User: What surface of this transposase does the 69-residue minibinder cover?

Target: MMRPADQLPRVYLCTQSVDFRKSINGLSLLVEQSLQLDPFAPALYVFTNRRRDKVKILYWEKNGFCLWYKSLEQERFKWPDEVTTPTCVMDGEQLNRLLDGFDLWRNKPHQTLNYRTVG

Starting binder: GHFEAFIRALFPFEDNGRREYVEGRVFIETANIDRIRENLRNLRRDLIVKSVVIYRVDDEGRKERYELQ

Backbone model:
């Protein structure tokens, strides 16, 4: 769960859509096996479905996983379409803008998004 | 066991260059009730929360309504 009073966590946005029938166990396995990242790291793992109207965020806290899920009635989130890496790295402020519907990718030739740092 | 929270709220959202409030839903699944409490506090500060339903889910998957203090 994101905490506005805590330090900004490392965010890994999964660039491929994911089957949203997956639970905590399915998503943690995806992080480990498909993304080759540590699901227990102090990081947020962010996923979307094919329609881009839902977002799931998985993270490890203390001794349990937390799953945060947001869905929109009539709107869609903006996801990167032209990225070849399995994840994009961002910070919590960028994640909040994504969750608010901003398009972080559309006019980004001069932005500092690091979506080629993890592969 | 764990807890599940179902929250409906109005969220600020960028729609074709306009900032509008749109209906959305948040679902939180966690073993730690403090995560739900903290999220609700933040949402109520910044947004219009329309409804909140919380369940405690036992190890057999049975759900019962849970009341935050």
């Amino acid at each position: 769960m994101m905490r506005p009073a805590d330090q900004l966590p490392r965010v890994y946005l999964c660039t491929q859509s994911v089957d949203f029938r997956k639970s905590i166990n399915g998503l943690s396995l995806l992080v480990e096996q498909s993304l080759q990242l540590d699901p227990f790291a102090p990081a947020l793992y962010v996923f979307t479905n094919r329609r881009r109207d839902k977002v799931k965020i998985l993270y490890w806290e203390k001794n349990g996983f937390c799953l945060w899920y947001k869905s929109l009635e009539q709107e869609r989130f903006k996801w990167p379409d032209e990225v070849t890496t399995p994840t994009c790295v961002m910070d919590g402020e960028q994640l909040n803008r994504l969750l608010d519907g901003f398009d972080l990718w559309r006019n980004k030739p001069h932005q500092t998004l690091n979506y080629r740092t993890v592969g | 066991g764990h807890f599940e929270a179902f929250i409906r709220a109005l969220f600020p959202f960028e729609d074709n260059g306009r900032r509008e409030y749109v209906e959305g839903r948040v679902f939180i699944e966690t073993a730690n009730i403090d995560r739900i409490r903290e999220n609700l506090r933040n949402l109520r500060r910044d947004l219009i929360v329309k409804s909140v339903v919380i369940y405690r889910v036992d190890d057999e998957g049975r759900k019962e309504r849970y009341e935050l203090q």

Advisor: It covers a strand edge and the side chains around it. The binder's second strand pairs with target L67 through E73, its first strand reaches target D100 through F102, and its helix lies against target E61 and W68. The structures are computed, and every binding outcome is a prediction drawn from them, not a measurement.

User: What does E38Y do in the binder's helix?

Advisor: E38 has no lasting contact with the target, and predicted binding is about the same. The tyrosine finds no partner either, so the starting design stays.

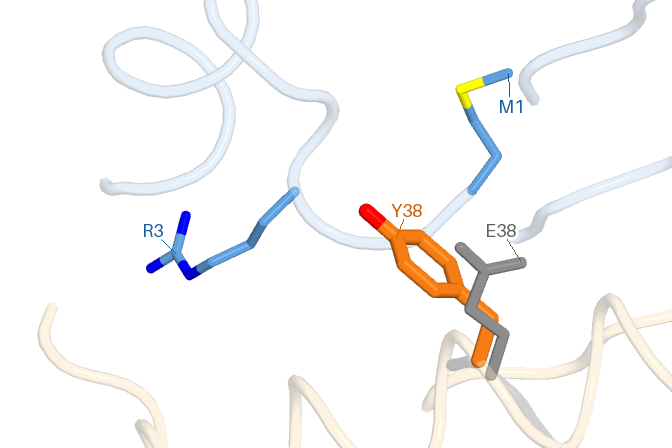
E38Y near target M1 and R3, with the old side chain gray, the new one orange and target residues blue. In every panel, a dashed line is a polar contact in that particular model; the text follows the consensus of the predictions, so the two can differ.

User: And T30F/E38Q?

Advisor: T30, on the second strand, rests against target C66, while E38 is free of the target. The pair is a predicted loss, with no reliable placement of the binder. Since position 38 tolerates tyrosine, crowding by F30 is the likelier cause.

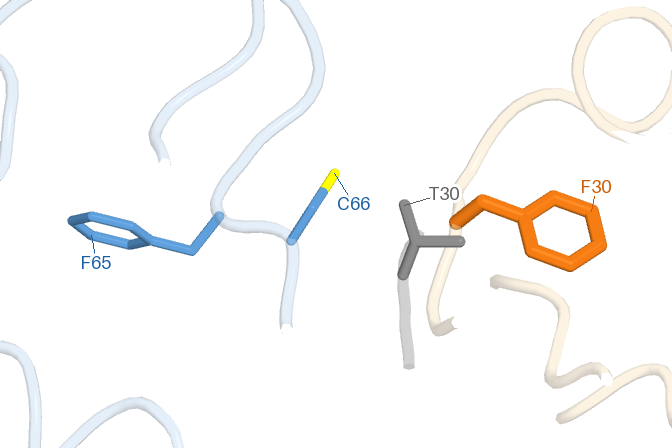
T30F beside target F65 and C66.

User: What about P12L, on the first strand?

Advisor: P12 only grazes target D100. The substitution brings a large predicted gain and is carried forward. Leucine also just grazes D100, so contacts don't explain it. Removing proline may let the strand form more regularly.

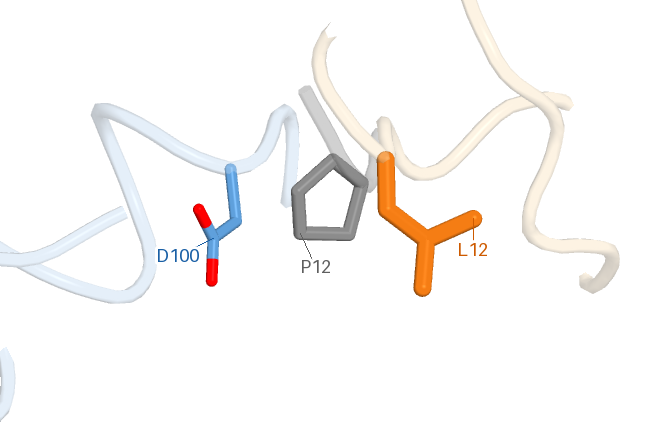
P12L beside target D100.

User: How does adding E29W/R44F fare?

Advisor: Binder E29 touches target I24 and shares a backbone hydrogen bond with target L67. R44, in the helix, touches target M2 and forms a salt bridge with D100. Predicted binding hardly changes, and neither substitution is kept. W29 preserves both contacts, while F44 disengages and binder F11 leaves target M1, suggesting that R44's bridge is dispensable.

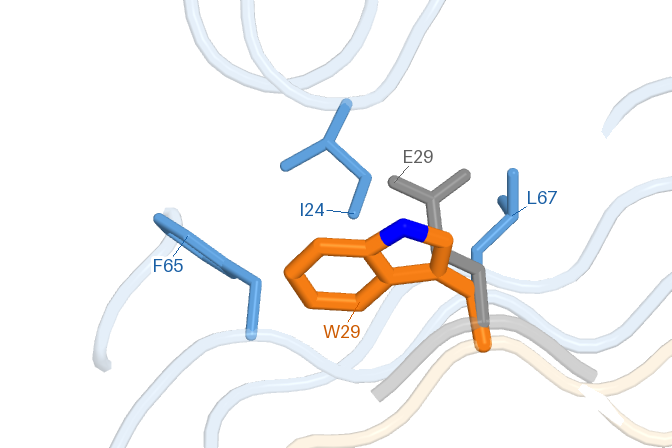
E29W with target I24, F65 and L67.

User: What happens with D15K/E23P, one on each strand?

Advisor: Both old residues face like charges: D15 lies against target E75, and E23 against target E73, whose backbone it also bonds. The pair is predicted to strengthen binding and joins P12L in the best design so far. K15 forms a salt bridge with E75, and P23 keeps the packing and backbone bond, though binder R25 loses its bridge to E73. Reduced repulsion probably helps, but neither substitution is isolated.

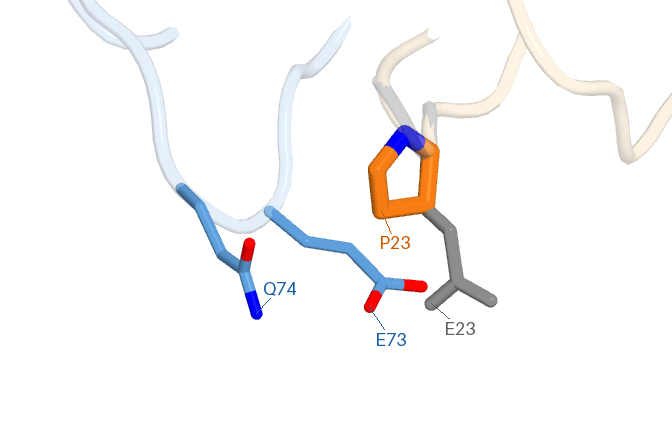
E23P with target E73 and Q74.

User: And A31Q/N42K?

Advisor: Loop residue A31 has no stable target contact, and helix residue N42 hydrogen-bonds to target D6. The prediction is essentially level, so the pair is left out. Q31 brushes target N63 and G64, K42 bridges to D6, and binder V26 loses target K70. One polar link may simply replace another.

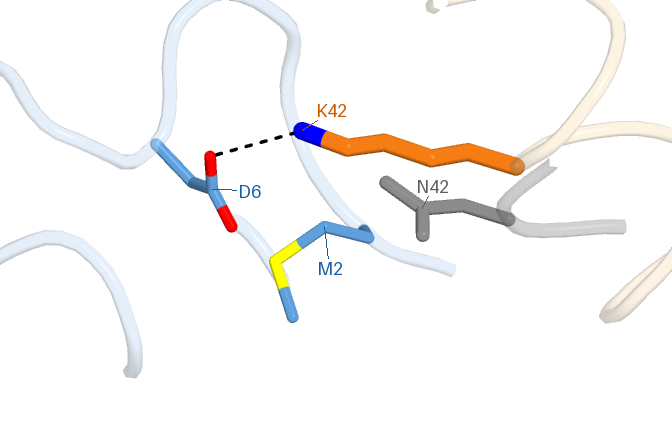
N42K with target M2 and D6.

User: What does E14L/N39T do?

Advisor: E14, on the first strand, bonds backbone to backbone with target D100 and lies against G101 and F102. Helix residue N39 touches target M2 and hydrogen-bonds to target W68 and the R3 backbone. This is a far poorer predicted binder, with no dependable pose. Threonine may be unable to reach asparagine's partners, though either substitution could be responsible.

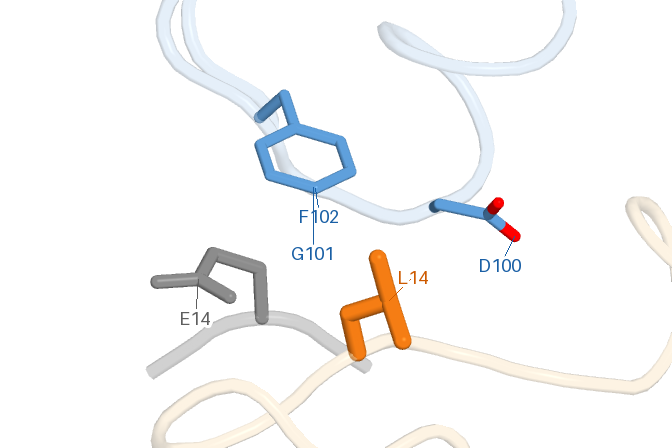
E14L with target D100, G101 and F102.

User: How about F11W/N42H?

Advisor: F11, on the first strand, sits against target M1 and K70, and N42 bonds to target D6. A large predicted loss follows, and the binder's placement becomes uncertain. Either larger side chain might crowd the interface.

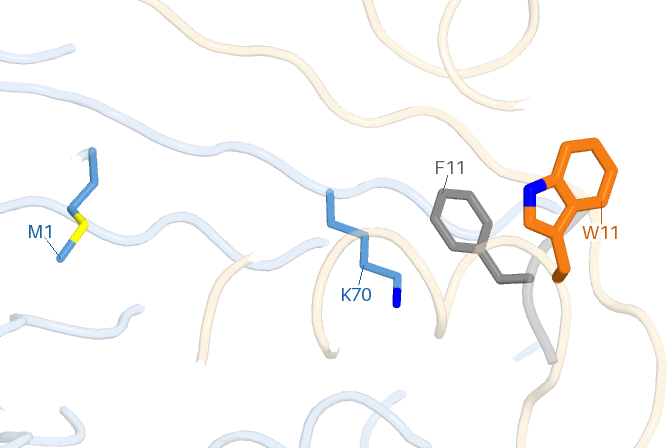
F11W with target M1 and K70.

User: And L12N/P23R?

Advisor: L12 skims target D100, while P23 touches target E73 and bonds to its backbone. Binding is predicted to weaken greatly, with no convincing pose. Arginine might seem suited to E73, but leucine's strand preference or proline's rigidity may matter more.

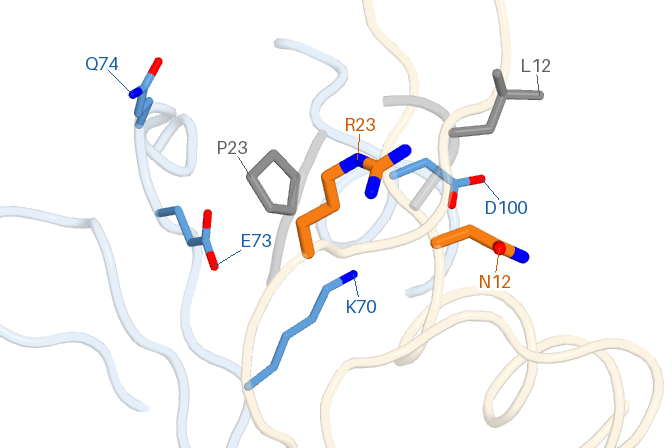
P23R and L12N with target K70, E73, Q74 and D100.

User: What comes of E14P/R35I?

Advisor: E14 holds target D100 through F102, and helix residue R35 hydrogen-bonds to target Y59 and bridges to E61. The predicted loss is large. Those bonds disappear, leaving P14 against D100 and I35 against target E61 and C66. The binder shifts: its F6 meets target L44 and I57, and its I7 meets target W68, but its F11 leaves target K70 and its F13 leaves target D100 and G101. Proline's missing backbone NH and isoleucine's nonpolar side chain could both contribute.

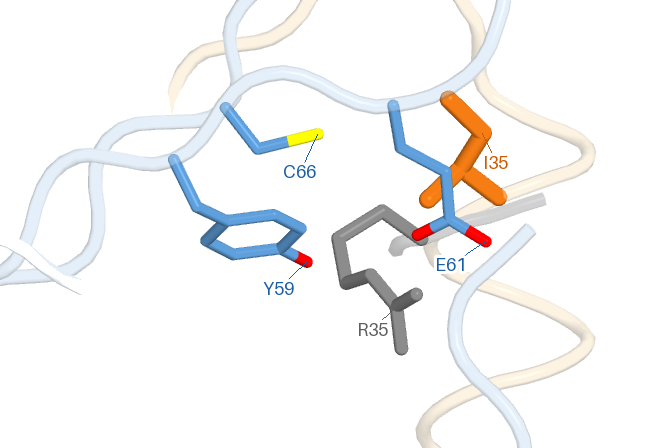
R35I with target Y59, E61 and C66, the old binder laid onto the new pose.

User: And R35I alone?

Advisor: Replacing just the arginine that links to target Y59 and E61 also gives a large predicted loss. No reliable pose emerges. A branched, nonpolar side chain apparently suits these polar partners poorly.

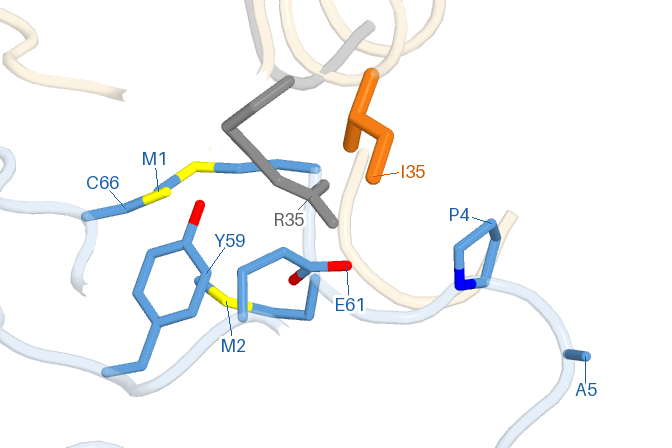
R35I with target residues including Y59, E61 and C66.

User: What about L47H, in a binder loop?

Advisor: L47 leans on target M2. The design is a much poorer predicted binder. H47 makes no lasting contact, and binder L40 takes up M2. Binder E29, T30 and N39 lose their respective links to target I24, C66 and W68, suggesting a disturbance that spreads beyond the loop.

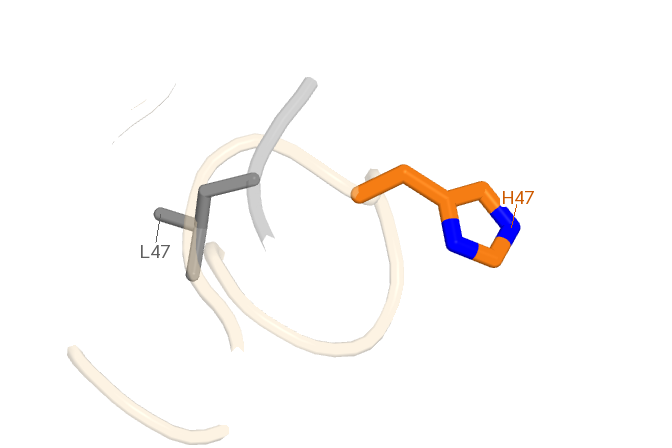
L47H, the old binder laid onto the new pose, with no target residue close enough to draw.

User: How does R19P/N39V fare?

Advisor: R19, on the second strand, bridges to target D100 and touches F102, while N39 engages target M2, R3 and W68. Predicted binding falls sharply, and the binder has no trustworthy placement. Proline may distort the strand, and valine cannot make asparagine's side-chain hydrogen bonds, but their effects cannot be separated.

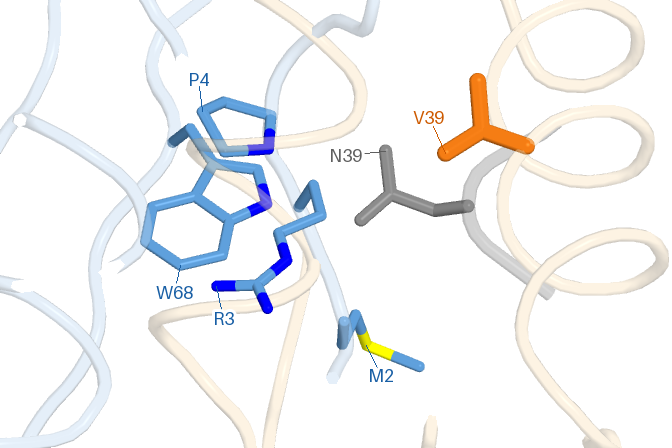
N39V with target M2, R3, P4 and W68, the variant laid onto the earlier design's pose.

User: And R35Q/L47H?

Advisor: R35 bonds to target Y59 and E61, and L47 touches target M2. The pair is a predicted gain, giving a new best design so far. Q35 keeps the Y59 hydrogen bond and fits against target Y59, E61 and C66. H47 grazes target D100, and binder F11 gains target L72. Since L47H alone does badly, the credit points to glutamine, which may fit more snugly than arginine while offering the hydrogen bond that isoleucine lacks.

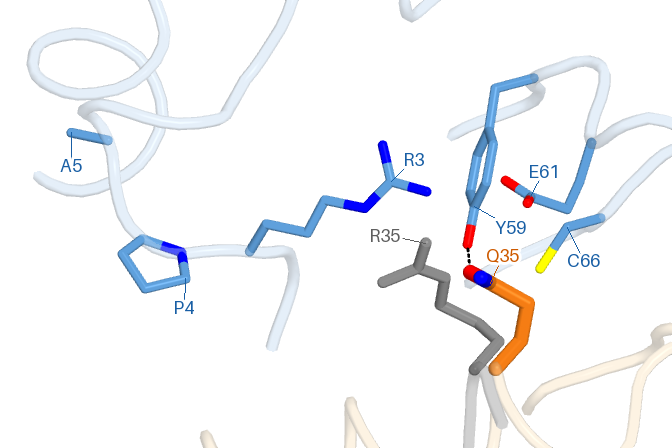
R35Q with target residues including Y59, E61 and C66.

User: What does E14L/G24Y do?

Advisor: E14 contacts target D100 through F102, and G24, on the second strand, lightly meets target S71, L72 and E73. The result is a large predicted loss with no settled pose. Tyrosine may not fit in glycine's space, though E14L is also suspect, having appeared in an earlier loss.

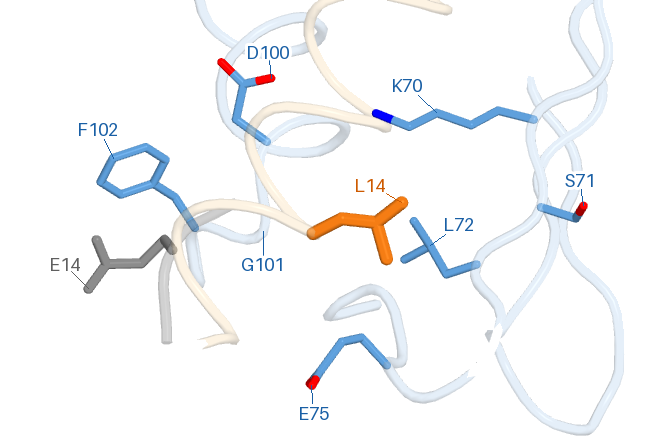
E14L with target residues including D100, G101 and F102, the variant laid onto the earlier design's pose.

User: And E29D/L43E?

Advisor: E29 touches target I24 and bonds to the L67 backbone, while helix residue L43 has no regular target partner. Predicted binding stays about even, and the pair is not kept. D29 retains only the backbone bond, and E43 brushes target W68. Binder F11 loses target L72, and binder N39 its bond to W68. Position 29 seems to act mainly through its backbone.

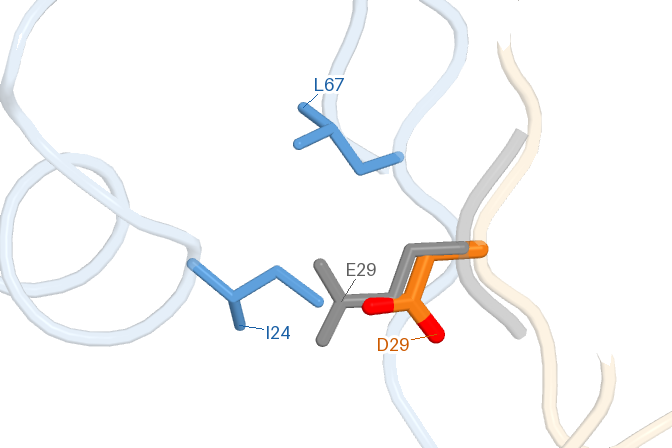
E29D with target I24 and L67.

User: Which design ranks highest overall?

Advisor: The one carrying P12L/D15K/E23P/R35Q/L47H. It is a far better predicted binder than the start, and its interface is modeled with confidence.

Its sequence: GHFEAFIRALFLFEKNGRREYVPGRVFIETANIDQIRENLRNLRRDHIVKSVVIYRVDDEGRKERYELQ

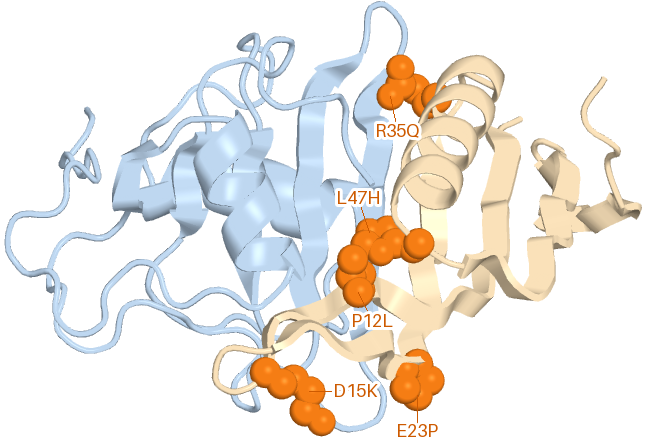
The final complex, with the target pale blue, the binder pale orange and side chains that differ from the start as orange spheres.

User: What does this target want from a binder?

Advisor: The predictions favor a strand whose positions 23, 25, 27 and 29 pair with the backbone of target E73, S71, Y69 and L67. Hydrophobic side chains support it: binder V26 and I28 cover target W68, binder F27 meets target Y69, and binder F11 and F13 lie against target L72. Binder E14 adds a backbone bond to target D100.

They also favor leucine at binder position 12, lysine at 15 together with proline at 23 beside the target's acidic E75 and E73, and a side chain at 35 that can hydrogen-bond to target Y59, preferably glutamine. Histidine at 47 is supported only alongside that glutamine. Positions 29 and 38 appear tolerant.

They argue against isoleucine at 35 and against L47H alone. Less certainly, because the substitutions come in pairs, they disfavor extra bulk at 11, 24 and 30, and replacing binder E14 or N39.